# An antibody Fv against cyclopentanol dehydrogenase

The binder covered a mostly helical surface of bacterial cyclopentanol dehydrogenase, where charged side chains mixed with small hydrophobic patches, bordered by strand and loop residues. All structures here were predicted and all outcomes were judged from the modelled interfaces; nothing was measured.

Target: MRLENKVALFSGGARGMGAVEAKLFAQEGAKVVIGDMLEDDGHQIEAEINESGGSCVFIPLDVSDEDAWQKAVTETVARFGKLDTLVNNAGIYRAHNVEETSSDEWDQVMDINAKGVFLGTKHATPAMRNSGGGSIVNISSVAAL

Starting Fv: VH: EVQLLESGGDLIQPGGSLRLSCAASGVDFEKDLMSWVRQAPGKGLEWVSIIYGKGITEYADSVKGRFTISRDNSKNTLYLQMHSLRAEDTAVYYCARLSVVDGKDVWGKGTTVTVSS VL: DIVMTQSPSFLSASVGDRVTITCRASQGINIVVAWYQQKPGKAPKLLIQAASNLQSGVPSRFSGSGSGTEFTLTISSLQPEDFATYYCQQRKERPTTFGQGTKVEIK

Modelled complex:
Amino acid sequence: MRLENKVALFSGGARGMGAVEAKLFAQEGAKVVIGDMLEDDGHQIEAEINESGGSCVFIPLDVSDEDAWQKAVTETVARFGKLDTLVNNAGIYRAHNVEETSSDEWDQVMDINAKGVFLGTKHATPAMRNSGGGSIVNISSVAAL
Amino acid sequence: EVQLLESGGDLIQPGGSLRLSCAASGVDFEKDLMSWVRQAPGKGLEWVSIIYGKGITEYADSVKGRFTISRDNSKNTLYLQMHSLRAEDTAVYYCARLSVVDGKDVWGKGTTVTVSS
Amino acid sequence: DIVMTQSPSFLSASVGDRVTITCRASQGINIVVAWYQQKPGKAPKLLIQAASNLQSGVPSRFSGSGSGTEFTLTISSLQPEDFATYYCQQRKERPTTFGQGTKVEIK
Repeated sequence: MRLENKVALFSGGARGMGAVEAKLFAQEGAKVVIGDMLEDDGHQIEAEINESGGSCVFIPLDVSDEDAWQKAVTETVARFGKLDTLVNNAGIYRAHNVEETSSDEWDQVMDINAKGVFLGTKHATPAMRNSGGGSIVNISSVAAL
Repeated sequence: EVQLLESGGDLIQPGGSLRLSCAASGVDFEKDLMSWVRQAPGKGLEWVSIIYGKGITEYADSVKGRFTISRDNSKNTLYLQMHSLRAEDTAVYYCARLSVVDGKDVWGKGTTVTVSS
Repeated sequence: DIVMTQSPSFLSASVGDRVTITCRASQGINIVVAWYQQKPGKAPKLLIQAASNLQSGVPSRFSGSGSGTEFTLTISSLQPEDFATYYCQQRKERPTTFGQGTKVEIK
């Protein structure tokens, strides 16, 4: 398995690209933690991965909340003993041109997409460094940012 | 080396109160998950409470409303404030630190609480 | 709460024997299991986390396996210093719970 003995934490892993990536990581032998606000969807992905013989745990995670990030990393390490890979996948996208985007809407996008990447990187780095270095994968849905 | 030293255990009557302390050395536990686990005489281990580095707390149902976990990061010390003590709270109370980088835990030597008339 | 049930509760064996301790969870916990050794009068010591990850400084004769609801701690060749009580712990959800313990006695 290409990822045997690896532990990966995904933000935004309950749907879409994050869920697909989490399943692929698990198929390659990784232990996977899915962080998302969509609890029902997250538990569904958790169940699908585990029923397929993979290893997955879901944790509630609002990527704009620093305390939630600290808790998510703590719980990843508590359950699986390390963290090797952070996949920053949580993001939102607004299909508006600049003139139609309100200041509040822009702030919401930036809180989730940019702050989420910063907080995830900040809190995951100590554990990843302890694992002999690690990988950060930024798969923001707002590639235009 | 990381070391944890619990204190404050005593003999106390039912309904009484005690505060346990756990002093940490060899590590700054500011970000680590800290917990209390107890062991009744001749019995197994029972989780009591945890506190995250950011202060979020969780409690076992058997102690909720009676016990309060807290930490003073400036003193590198964990506390367990116990009220309304019952005979079934009699146990050795262990402080445990779980590293946020590798999930390894280190336990103190324990402090004994005896609740008896 | 997730109930962890260990078997056997007591075990008597000779030095050199292969010892197997089983832990069953009342519901699926994937691999989120730890194993501890506790000697009389001492705090528990972590041996294994995530079902099979041997901790640094723990002798290689200790191993763990299992997933879902069934988990095993194995001592491949029992040594005199392995006299202790062994506990499994699920770390999947709170309250985190321990098995009732397996006391291993050396003949």

Numbering is sequential along each chain. At the start, the heavy chain lay along the target helix from D67 to A78 and reached P126 and N130. The light chain met target E75 and A78 to F80, along with K31, N50 and S55.

## The CDR loops along the target helix

Heavy G53L scored far below the starting design. The glycine in CDR-H2 had only grazed target Q70, and the leucine mutant gave no reliable pose. The loop may have needed glycine's small size or backbone freedom.

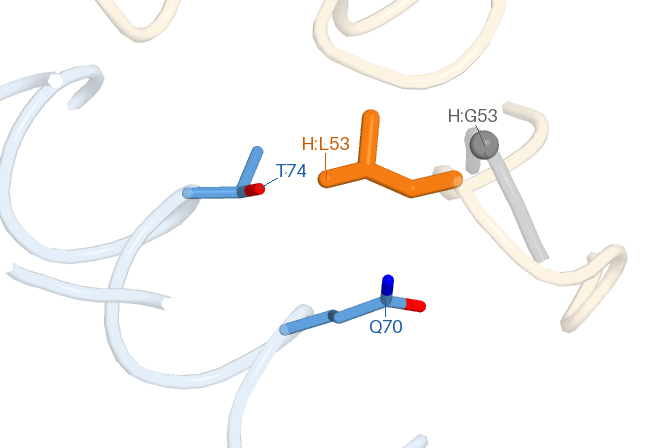
Heavy G53L is shown near target Q70 and T74, with the old side chain gray, the new one orange and target residues blue. Throughout, dashed lines are the polar contacts of just the one model drawn; the description keeps to bonds found in a majority of the models.

Heavy L33F, heavy D102E and light K92R together underperformed badly in silico. Heavy L33 had rested on target T74, heavy D102 had brushed G81 and N130, and the light K92 backbone had hydrogen-bonded to R79. All three side chains grew, but without a dependable model no single one could be blamed.

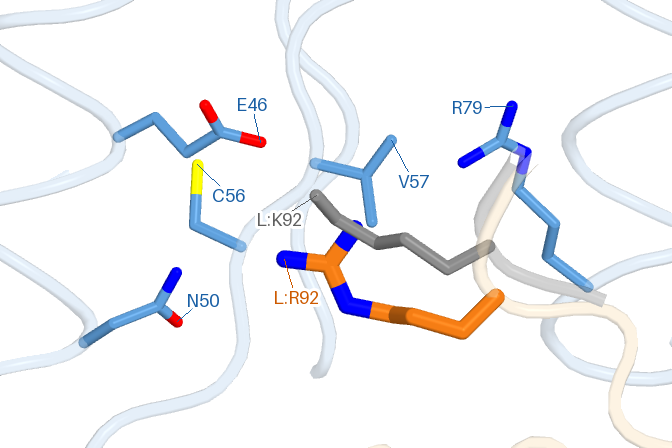
Light K92R is shown with target E46, N50, V57 and R79.

Heavy G103E was far inferior by the score. This CDR-H3 glycine had lightly touched target V77 and G81, and the mutant could not be placed with confidence. A glutamate may have crowded the site or strained the loop.

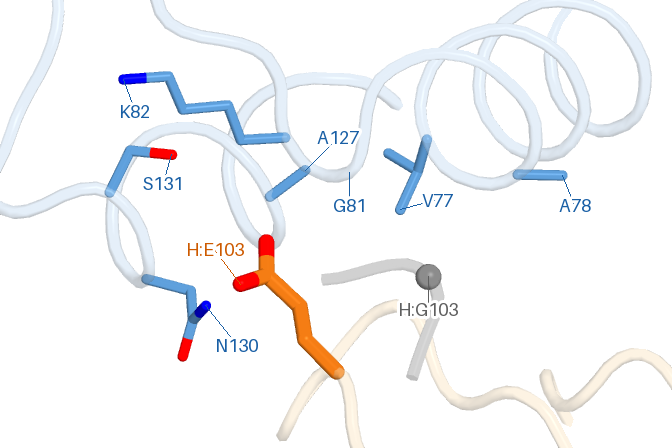
Heavy G103E, laid onto the earlier design's pose, is shown near target V77, A78, G81 and N130.

With heavy V100L, light I31V and light R94S, the score fell far below the running best. Heavy V100 had sat against target T74, light I31 against K31, S55 and F80, and light R94 had formed a salt bridge with E75. Serine could not supply that charge, though the uncertain pose left the cause open.

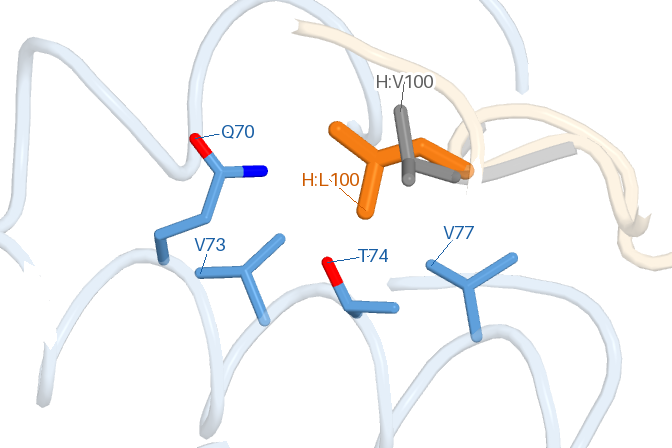
Heavy V100L is shown with target Q70, V73, T74 and V77.

The pair light Q49N and light K92P was expected to be a much weaker binder. Framework residue light Q49 had skimmed target V77 and G81, while light K92 had bonded to R79 through its backbone. Proline restricts a backbone and could have disturbed that bond, but no trustworthy pose emerged to check.

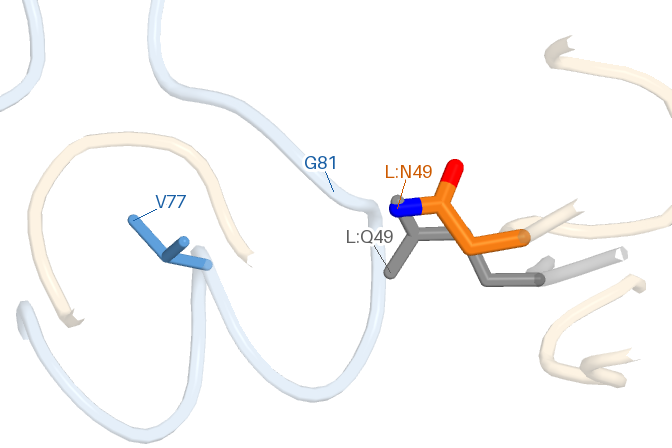
Light Q49N is shown beside target V77 and G81.

Heavy V100T with heavy D102G also scored far lower. Threonine added a hydroxyl where valine had leaned on target T74, and glycine removed the acid near G81 and N130. The placement became uncertain, and the two CDR-H3 effects could not be separated.

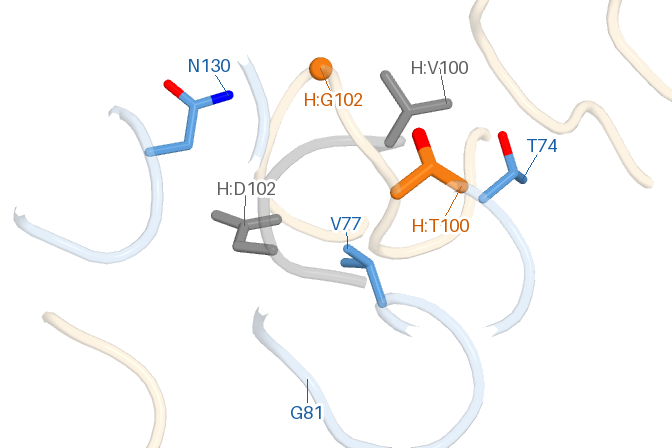
Heavy V100T and D102G are shown with target T74, V77, G81 and N130.

Combining heavy D102E, light I31V and light R94G gave a mutant far inferior by the score. It lengthened the acid near target N130, trimmed the side chain on F80 and removed the salt-bridge partner of E75. No credible pose resulted, and the starting design remained the running best.

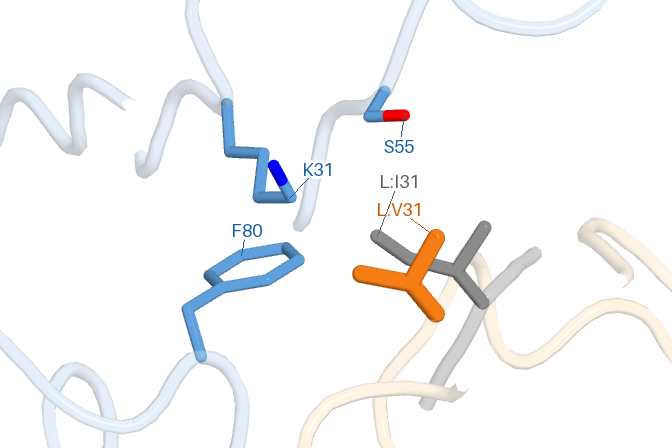
Light I31V, laid onto the earlier design's pose, is shown with target K31, S55 and F80.

## CDR-H1, CDR-L1 and CDR-H3

Heavy K31D outperformed the starting design in silico and became the running best. Lysine had made only glancing contact with target Q70, whereas the aspartate residue hydrogen-bonded to it through the backbone. This suggested a better-seated CDR-H1 rather than a specific need for an acid.

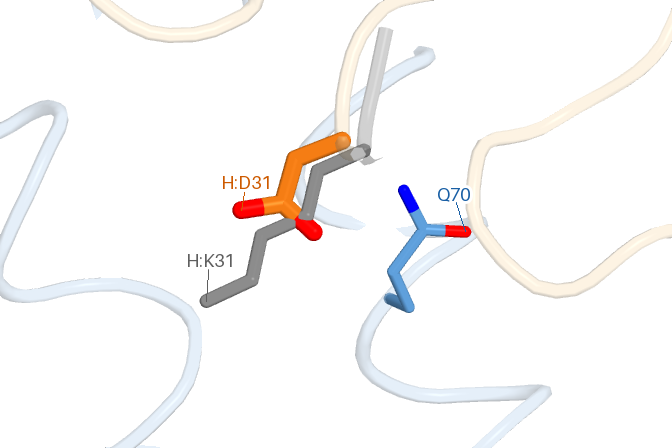
Heavy K31D is shown beside target Q70.

Light V32F scored level with the running best and was not kept. Valine had contacted target R79 in that model, and the larger ring covered V57 and F80 as well. However, light K92 lost a salt bridge it had been making with target E46, which may have offset the added packing.

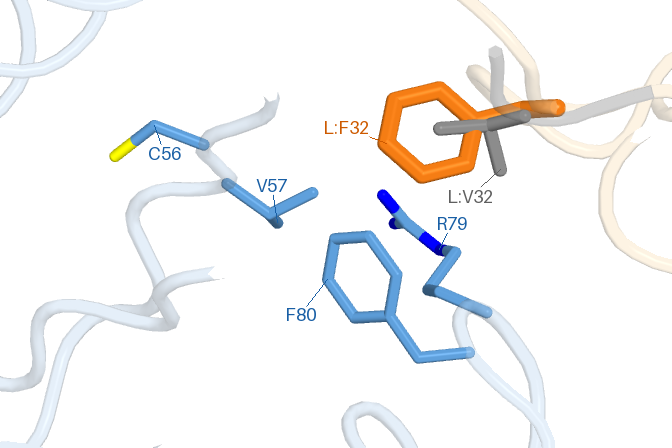
Light V32F is shown with target C56, V57, R79 and F80.

Heavy D102A, made alone, scored far below the running best. Aspartate had been in faint contact with target G81 and N130, and alanine retained only the touch on N130. So small a contact change did not explain the drop; the aspartate may have helped shape CDR-H3.

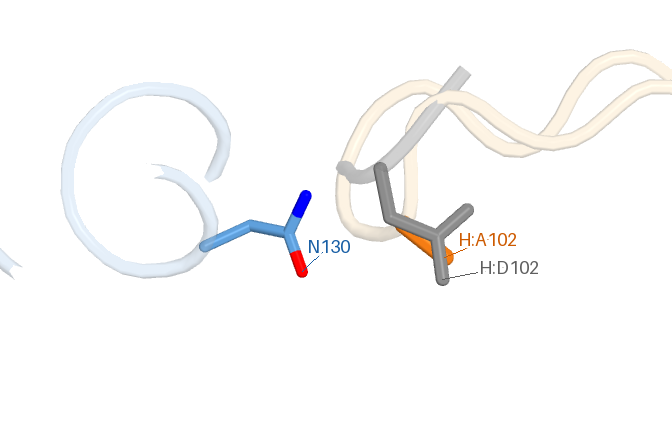
Heavy D102A is shown near target N130.

Light N30R was expected to be a much weaker binder. The asparagine had hydrogen-bonded to target N50, S55 and the G54 backbone, and had also nestled against S55. Arginine merely lay against N50, and the light K92 salt bridge to target E46 disappeared. A short amide, able to donate and accept hydrogen bonds, seemed to suit this polar site better.

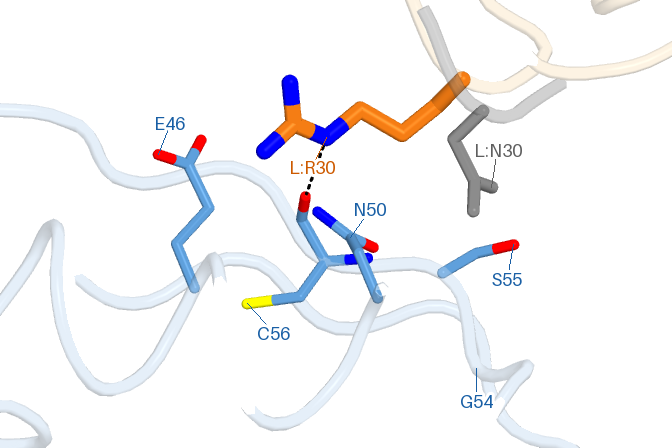
Light N30R is shown with target E46, N50, G54 and S55.

## Around CDR-H2

Heavy Y52R with light I31L underperformed by a wide margin in silico. The tyrosine had spanned target K71, T74 and E75 and hydrogen-bonded to E75, while light I31 had rested on target K31 and F80. Losing the ring was a plausible cause, but the pose was unreliable and neither mutation was tested alone.

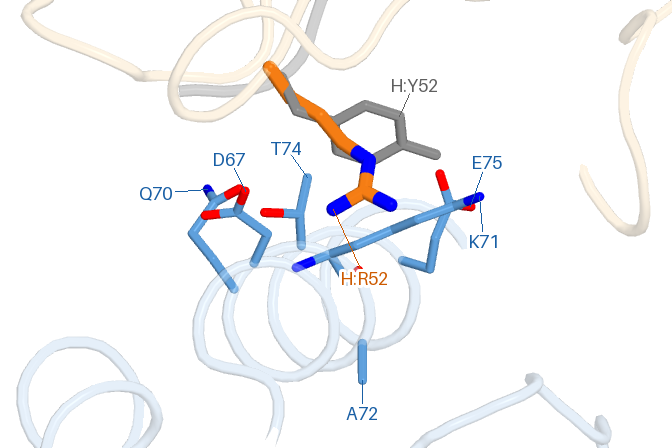
Heavy Y52R, laid onto the earlier design's pose, is shown with target Q70, K71, T74 and E75.

Heavy K54L with heavy I56S was superior by the score, and both were carried forward. Lysine had lain against target Q70, and leucine extended the packing to E66 and D67. Serine gave up isoleucine's packing on D67, only brushing it and K71, and heavy E58 lost its salt bridge to target K71. Leucine's broader cover may have outweighed these losses, though the gain belonged to the pair.

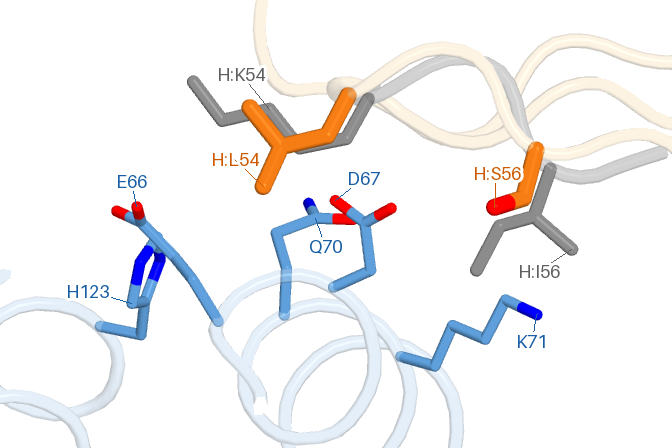
Heavy K54L and I56S are shown with target E66, D67, Q70 and K71.

Heavy S56Y scored below the new running best, so serine stayed. Tyrosine pressed on target K71 but lost serine's light touch on D67. The added packing did not account for the decline, and the ring may simply have been too bulky here.

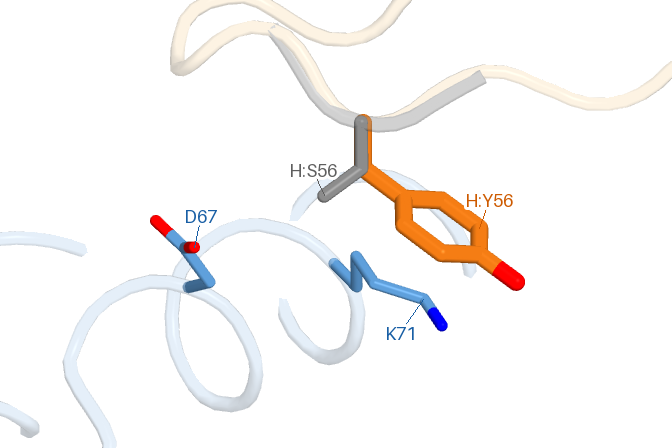
Heavy S56Y is shown with target D67 and K71.

## CDR-H1 and the CDR3 loops

Heavy D31L, heavy D105E and light R94Y together outperformed the running best in silico and replaced it. Heavy L31 kept the backbone bond to target Q70, consistent with an acid being unnecessary, and heavy position 105 had no stable target contact before or after. Light Y94 traded the salt bridge with target E75 for a hydrogen bond plus packing, and heavy S56 settled against target K71. The tyrosine offered a plausible explanation, but its share was not isolated.

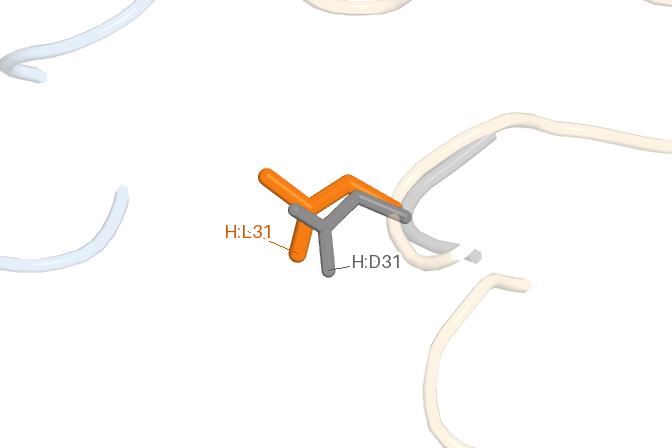
Heavy D31L is shown, with no target residue close enough to be drawn.

Light K92N made little difference to the score and was not adopted. Lysine had provided a salt bridge to target E46, packing on V57 and a backbone bond to R79, whereas asparagine only grazed R79. Light V32 also lost its packing on target F80, and light R91 its backbone bond to R79. The contacts did not explain why so many losses cost so little.

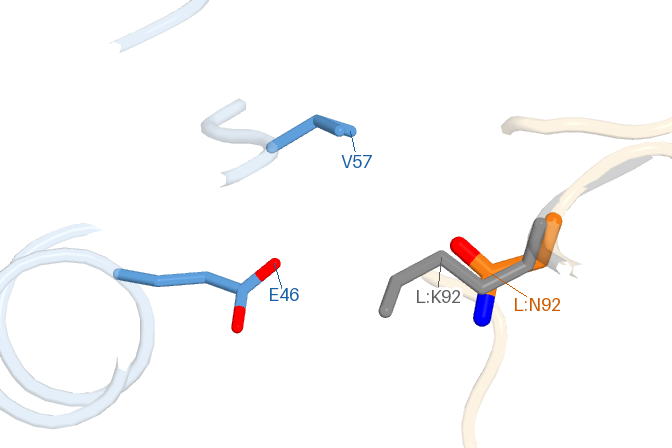
Light K92N is shown with target E46 and V57.

Heavy V100R was on a par with the running best, which stayed unchanged. Valine's packing on target T74 gave way to loose contacts with Q70, T74, V77 and A127, and light K92 slipped off target V57. The position evidently tolerated a long, charged side chain without gaining from it.

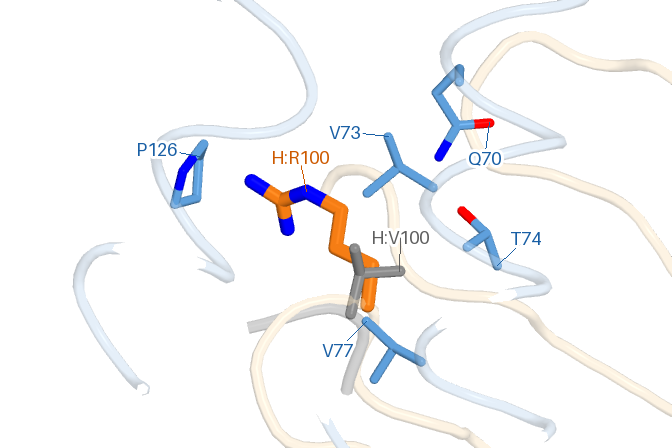
Heavy V100R is shown with target Q70, V73, T74, V77 and P126.

## What the predictions favor

The overall best carried heavy K31L, K54L, I56S and D105E, plus light R94Y. It scored far above the start, with a confidently predicted interface.

Final Fv: VH: EVQLLESGGDLIQPGGSLRLSCAASGVDFELDLMSWVRQAPGKGLEWVSIIYGLGSTEYADSVKGRFTISRDNSKNTLYLQMHSLRAEDTAVYYCARLSVVDGKEVWGKGTTVTVSS VL: DIVMTQSPSFLSASVGDRVTITCRASQGINIVVAWYQQKPGKAPKLLIQAASNLQSGVPSRFSGSGSGTEFTLTISSLQPEDFATYYCQQRKEYPTTFGQGTKVEIK

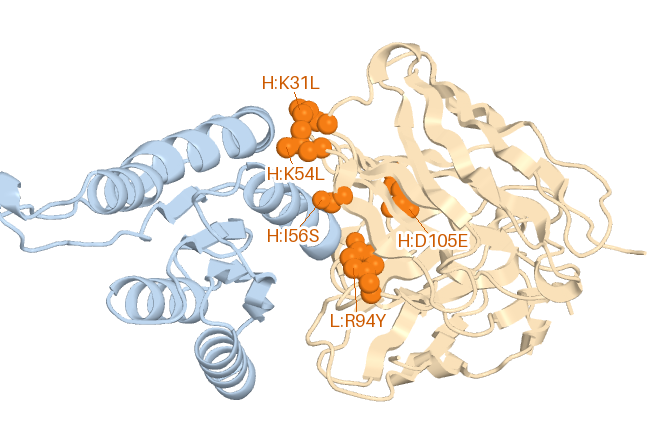
The whole final complex is shown with the target pale blue, the binder pale orange and the side chains that differ from the start as orange spheres.

The predictions favored uncharged side chains lying along the target's charged helix. Heavy Y52 and light Y94 each packed on and hydrogen-bonded to target E75. Heavy L54 covered target E66 and Q70, the small heavy S56 hydrogen-bonded to D67, and the backbones of heavy L31 and G53 held Q70.

Nonpolar residues covered much of the rest, although most were never varied alone: heavy L33 and V100 on target T74, heavy L98 on A78, heavy V101 on P126 and N130, and light I31, V32 and A50 around F80. Light Q49, R91 and K92 added hydrogen bonds at target A78 and R79, and light N30 supplied a compact amide for N50, G54 and S55.

The clearest things to avoid were leucine for heavy G53, glutamate for heavy G103, alanine for heavy D102, arginine for light N30 and, less severely, tyrosine for heavy S56. The first three positions had scarcely contacted the target when mutated, so the predictions favored preserving residues that may shape a loop as well as those that make contacts.